# A minibinder against NADH:ubiquinone oxidoreductase subunit C

The surface covered by the binder runs across the β-strands of NADH:ubiquinone oxidoreductase subunit C from Bacillota and onto a neighbouring helix and loops. It mixes aliphatic and aromatic side chains with threonines, glycines and scattered charges. The binder has 68 residues and meets this surface with two helices joined by an acidic loop.

Target sequence: MNSTDLTEFLAQHFSEAVTDVSAPRERRVFGTVTAEKLVDVVAALREWGMAEIGTITGLDSGSHFELIYHMYNNEGLLLNLKVFIPREEPRIPTVSHIYPGVFLYERELMDMFGIVVDGTPPGRRYPLPDDWPEGNYPLRKDWKGFPEEGVKQDG

Starting binder sequence: NKKKKKKVRKQFKKQEKKIYKMVKKFTQNDDDDDDDDDDDDEVAKKLLEHHLPKLKVIFPLMMKKLSQ

The two are predicted to dock like this:
């Protein structure tokens, strides 16, 4: 399966849900999906042949968050699936029922950005410690620094 | 103690290497991979912008917990 096969699949099944589809070179595809359609598109991609989500990248642009689901198959085909969500009340649905390996990546989004991932299983926070103060999201552009700033260390 | 701090520093460097390996995987760090829309370079910058600062936030916390 190659980039042409993937772009044709997206055009045939998700032409309105996935926009800005491009294949800048062989084995590299980009596309953008809404949070509302994310689960449907990811599920179809799994069945089509995308073996794993290798990681999820989250970025604060100031006006919104950009999420990139880096998906790949076993033949070196990579899809960068982008989601743009509002910075106010940011929400996405979980895809952990489709790709169980994303569970920790999704928790990183919650800890680092305060993005709500709907439907994720209950569990401990990750990667920040349990006593990390609420409302402090270290990868947001407006984060003011460590909550314990000014605490002197013995030693 | 110093022995546990050395292990944490080793773990940090392992995770940092994993980030760069992941960037290579998702961008194919080959000079022939440049194109006019700069999509691969932008992906590499975004991967590093997310994952590297995330690790740099966590590392000092791990070192502080070892000092307790």
């Amino acid at each position: 399966m190659n980039s042409t096969d993937l772009t044709e699949f997206l055009a045939q099944h998700f032409s309105e849900a996935v926009t800005d589809v491009s294949a800048p070179r062989e084995r590299r595809v980009f596309g953008t999906v809404t949070a509302e359609k994310l689960v449907d598109v990811v599920a179809a991609l799994r069945e089509w042949g995308m073996a794993e989500i290798g990681t999820i990248t989250g970025l604060d642009s100031g006006s919104h968050f950009e999420l990139i689901y880096h998906m790949y198959n076993n033949e070196g085909l990579l899809l960068n699936l982008k989601v743009f969500i509002p910075r106010e009340e940011p929400r996405i649905p979980t895809v952990s029922h489709i790709y169980p390996g994303v569970f920790l990546y999704e928790r990183e989004l919650m800890d680092m950005f305060g993005i709500v991932v709907d439907g994720t299983p209950p569990g401990r926070r990750y990667p920040l410690p349990d006593d990390w103060p609420e409302g402090n999201y270290p990868l947001r552009k407006d984060w003011k620094g460590f909550p314990e700033e000014g605490v002197k260390q013995d030693g | 103690n110093k022995k546990k701090k050395k292990k944490v520093r080793k773990q940090f460097k392992k995770q940092e290497k994993k980030i760069y390996k992941m960037v290579k995987k998702f961008t194919q760090n080959d000079d022939d991979d440049d194109d006019d829309d700069d999509d691969d370079d932008e992906v590499a910058k975004k991967l590093l912008e997310h994952h590297l600062p995330k690790l740099k936030v966590i590392f000092p916390l791990m070192m502080k917990k070892l000092s307790q």

All structures and binding effects described here are computed rather than measured. Each mutant is made from, and compared with, the baseline, meaning the best design so far, and a change is carried forward only if it improves the prediction.

## 1. Glu49Leu

The verdict on Glu49Leu is reduced predicted binding. Glu49, in the binder's second helix, rests against target Leu59. Leucine might seem a natural partner for that residue, but the mutant cannot be placed reliably on the target, and the contacts do not explain why.

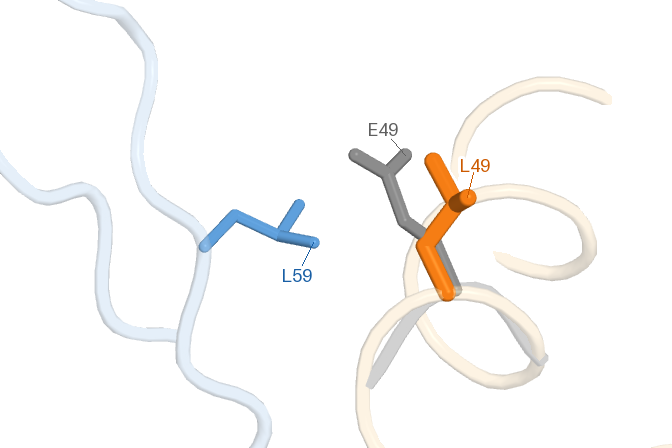
Glu49Leu beside target Leu59, with the old side chain gray, the new one orange and target residues blue. In every panel, a dashed line is a polar contact in that particular model; the text goes by what most predictions agree on, which may be fewer bonds.

## 2. Asp40Glu

Assuming the binder acquires Asp40Glu, the complex is predicted to be about as stable as before. Asp40, in the binder's loop, forms a salt bridge with target Arg25. The longer glutamate keeps that bridge, lies against Arg25 and also pairs with target Arg28. Elsewhere, binder Pro60 and Leu61 lose contact with target Phe146 and Pro129, respectively, which may cancel the gain. The change is not kept.

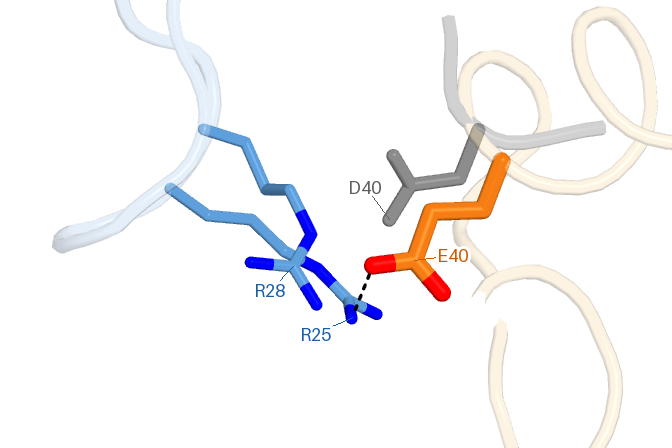
Asp40Glu with target Arg25 and Arg28.

## 3. His50Arg

The His50Arg mutant is expected to show weaker binding than the baseline. His50, in the second helix, sits against target Thr57 and Leu139 and hydrogen-bonds to the backbone of Gly58. With arginine, no dependable binding mode emerges. A long, charged side chain probably suits this partly nonpolar site less well than a ring.

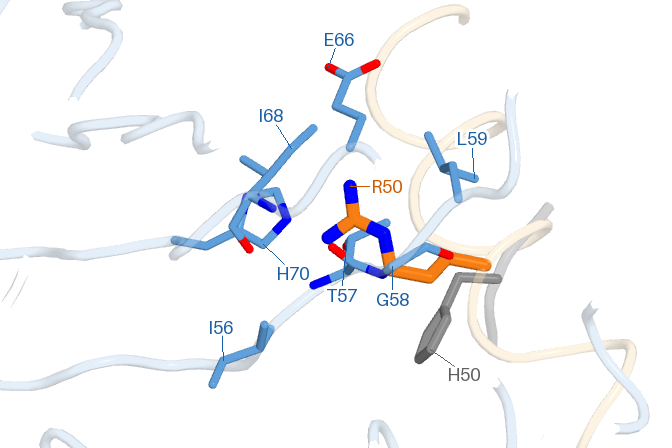
His50Arg laid onto the baseline pose, near target Thr57, Gly58, Leu59 and Glu66.

## 4. His51Tyr

Against this target, the His51Tyr mutant is modelled as a worse binder than the baseline. Binder His51 both touches and hydrogen-bonds to target Thr55, whereas the mutant's placement is uncertain. The larger phenol may be unable to reproduce that bond in the available space.

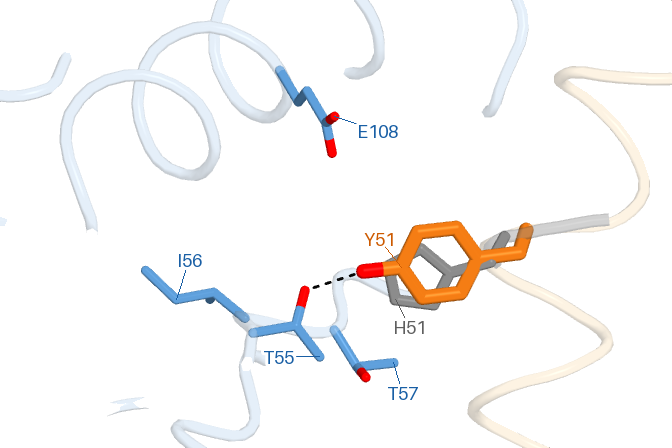
His51Tyr with target Thr55, Ile56, Thr57 and Glu108.

## 5. Val57Pro

When Val57Pro is applied, contact with the target is predicted to weaken. Binder Val57 leans on target Pro138, and the proline mutant has no well-defined bound position. Proline lacks a backbone amide hydrogen, so it plausibly distorts the second helix, which already contains Pro53 and Pro60.

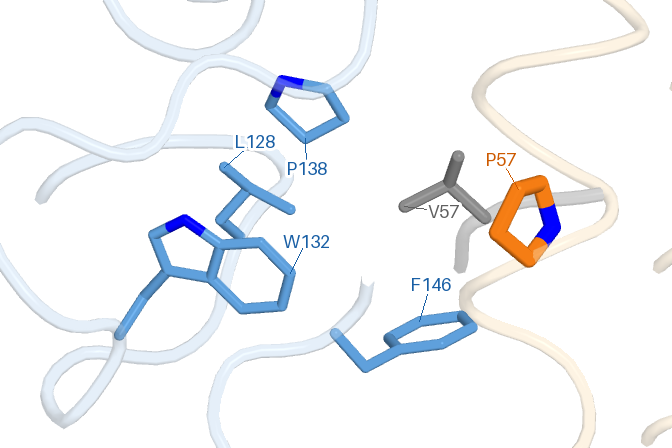
Val57Pro laid onto the baseline pose, near target Leu128, Trp132, Pro138 and Phe146.

## 6. Leu47Ser

Computed binding by the Leu47Ser mutant trails that of the baseline. Leu47, in the second helix, covers His70 on a target strand. With serine, the arrangement of the complex becomes doubtful, perhaps because a small polar group cannot replace leucine's nonpolar surface.

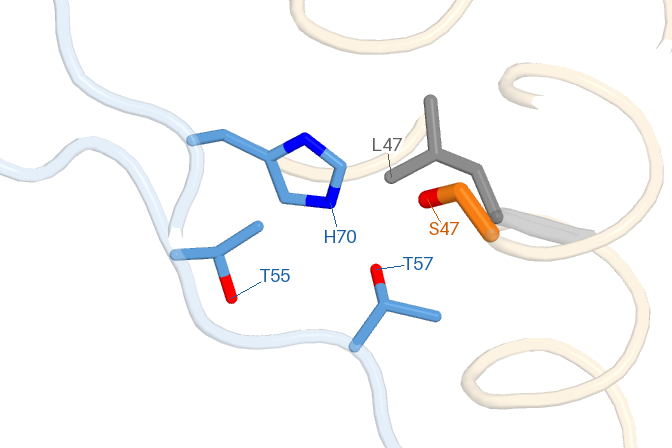
Leu47Ser with target Thr55, Thr57 and His70.

## 7. His50Asn

The verdict on His50Asn is a drop in predicted binding. Asparagine can mimic some of histidine's hydrogen bonding and might in principle still reach the backbone of target Gly58, yet the mutant finds no convincing fit. This suggests that the ring's packing against target Thr57 and Leu139 matters.

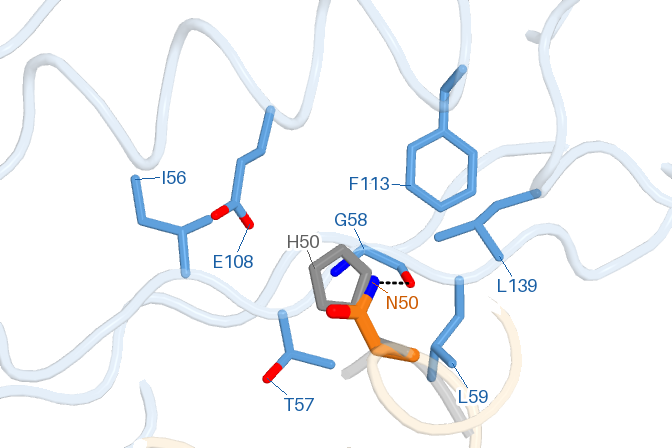
His50Asn with target Thr57, Gly58, Phe113 and Leu139.

## 8. Val57Leu

If the binder acquires Val57Leu, the modelled complex is about as stable as before. Leucine preserves valine's contact with target Pro138, while binder His50 and Pro60 part from target Leu139 and Phe146, respectively. The position appears to tolerate either aliphatic residue, unlike proline, but the extra bulk brings no net gain. Valine stays.

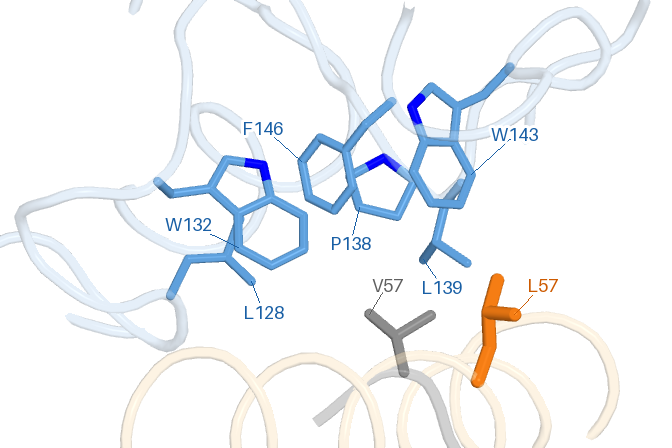
Val57Leu with target Trp132, Pro138, Leu139 and Phe146.

## 9. Phe26Ile

The Phe26Ile mutant is predicted to bind more weakly than the baseline. Phe26, in the first helix, nestles among target Gly54, His70, Tyr72 and Leu78. Isoleucine leaves the docking unresolved, and its shorter, branched shape probably cannot span this patch as a flat ring does.

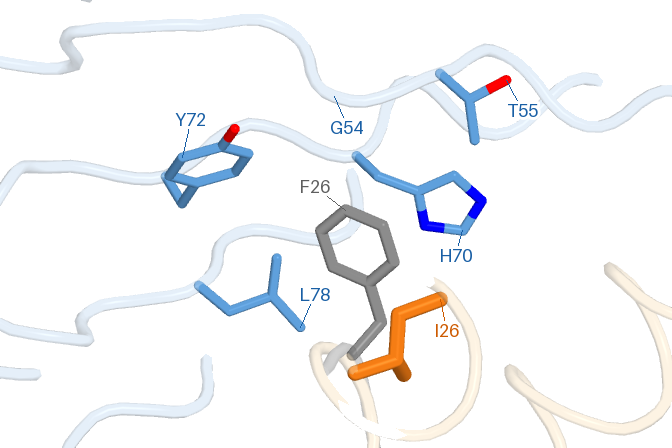
Phe26Ile with target Gly54, His70, Tyr72 and Leu78.

## 10. Lys25Leu

For this target, the Lys25Leu mutant is computed to be a poorer binder than the baseline. Lys25, in the first helix, only grazes target Arg28, Tyr72 and Leu78, yet the mutant yields no trustworthy complex. Such marginal contacts do not account for the result.

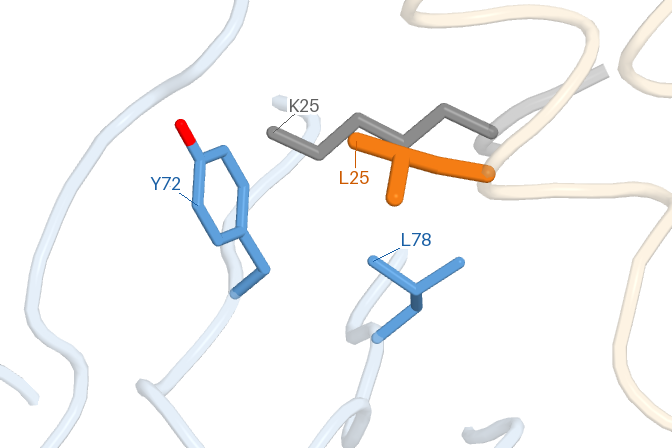
Lys25Leu with target Tyr72 and Leu78.

## 11. His50Tyr

When His50Tyr is applied, contact with the target is predicted to strengthen greatly. Tyrosine gives up the hydrogen bond to target Gly58 and packs against that residue instead. It retains target Thr57 and Leu139 and reaches Leu109 and Phe113 in the target's helix. The larger ring apparently fills a hydrophobic recess, outweighing the loss of contacts from binder Glu49 to target Leu59 and from binder Pro60 to target Phe146. This mutant replaces the starting design as the baseline.

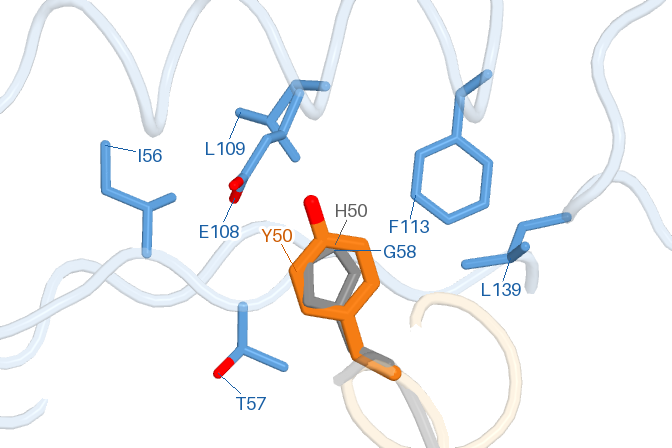
His50Tyr with target Thr57, Gly58, Leu109, Phe113 and Leu139.

## 12. Leu47Phe

Predicted binding by the Leu47Phe mutant falls short of the new baseline. Phenylalanine keeps leucine's contact with target His70 and adds Thr55, while binder His51 gains hydrogen bonds to target Thr57 and the Ile56 backbone. These additions do not explain the decline. Together with the serine mutant, the result suggests a preference for a medium-sized aliphatic side chain.

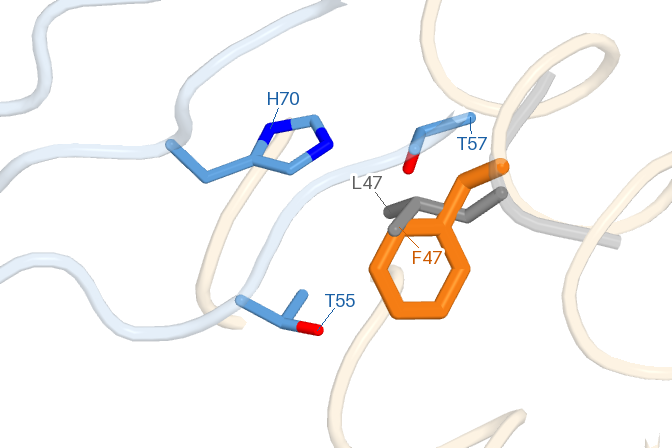
Leu47Phe with target Thr55, Thr57 and His70.

## 13. Tyr50Leu

The verdict on Tyr50Leu is sharply reduced predicted binding. Tyrosine's packing against target Thr57, Gly58, Leu109, Phe113 and Leu139 gives way to a complex of uncertain geometry. Hydrophobicity alone seems insufficient: the results with arginine, asparagine and leucine all point to a need for an aromatic ring.

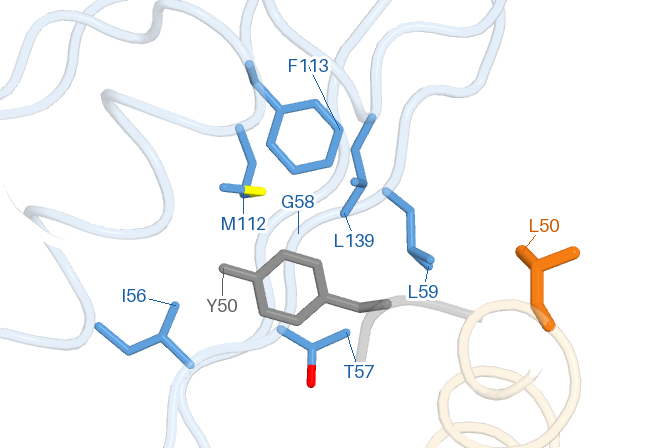
Tyr50Leu laid onto the baseline pose, near target Thr57, Gly58, Phe113 and Leu139.

## 14. Phe26Tyr

Assuming the binder acquires Phe26Tyr, the complex is expected to be far less stable. Tyrosine hydrogen-bonds to target His70 and Asn80 and lies against Leu78 and Asn80, but the packing with Gly54, His70 and Tyr72 disappears.

The binder also shifts. Its Lys25, Val43 and Glu49 gain contact with target Leu78, Asn80 and Leu59, respectively, while its Val57 and Ile58 leave target Pro138 and Pro127. Accommodating the hydroxyl may draw the second helix away from those loops.

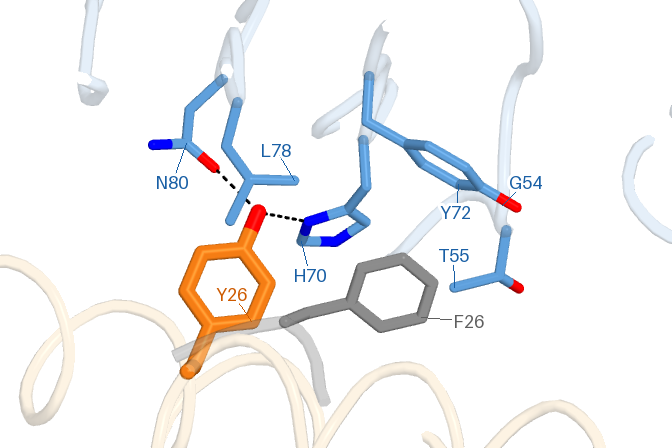
Phe26Tyr with target Gly54, His70, Tyr72, Leu78 and Asn80.

## 15. Pro60Gln

The Pro60Gln mutant is expected to show stronger binding than the baseline. Pro60, late in the second helix, has no lasting target contact in the baseline. Glutamine settles against target Phe146, and binder Val57, Leu61 and Lys64 join it there. Removing proline plausibly makes the helix more regular, letting successive turns meet the aromatic ring. The change joins His50Tyr in the baseline.

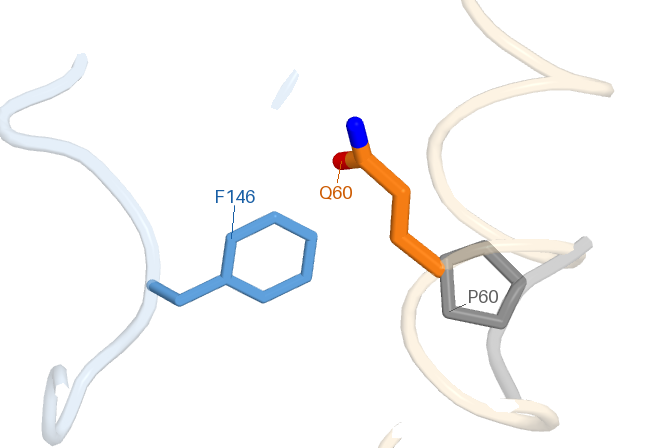
Pro60Gln with target Phe146.

## 16. Asp35Asn

Toward this target, the Asp35Asn mutant is modelled as about as good a binder as the baseline. Neither residue at this loop position makes persistent contact with the target, so this single charge appears to matter little. Aspartate stays.

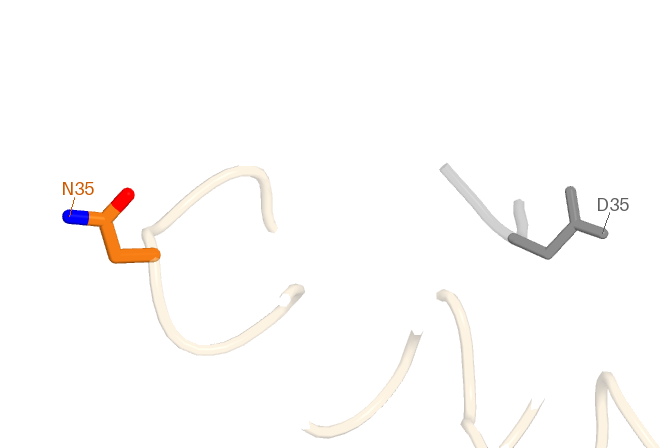
Asp35Asn with the old binder laid onto the new pose and no target residue close enough to draw.

## The final design

The best design carries His50Tyr/Pro60Gln. It is predicted to bind far better than the starting design, and its interface is modelled with confidence.

Final binder sequence: NKKKKKKVRKQFKKQEKKIYKMVKKFTQNDDDDDDDDDDDDEVAKKLLEYHLPKLKVIFQLMMKKLSQ

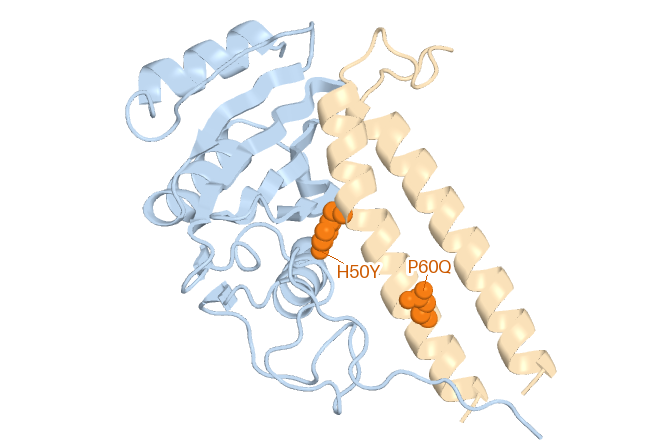
The final complex, with the target pale blue, the binder pale orange and the His50Tyr/Pro60Gln side chains as orange spheres.

## What the target wants from a binder

The predictions favor an aromatic anchor on each binder helix. Tyrosine at position 50 reaches the recess lined by target Leu109, Phe113 and Leu139. Phenylalanine at position 26, with no hydroxyl, suits the patch around target Gly54, Tyr72 and Leu78. Alongside these anchors, the favored residues are leucine at 47 against target His70 and a hydrogen-bonding histidine at 51 against target Thr55.

Farther along the second helix, the models favor an aliphatic residue at 57 and glutamine over proline at 60, which gather with binder Leu61 and Lys64 around target Phe146. Binder Lys46 and Lys54 form salt bridges with target Glu66 and Glu108, though no mutant tests them. The changes tried in the acidic loop make little predicted difference.

The predictions argue against nonaromatic residues at binder positions 26 and 50, tyrosine at 26 or 51, serine or phenylalanine at 47, proline at 57, and leucine in place of Lys25 or Glu49. Extra hydrogen bonds do not by themselves improve predicted binding, and this surface appears to favor side chains whose shape matches each site.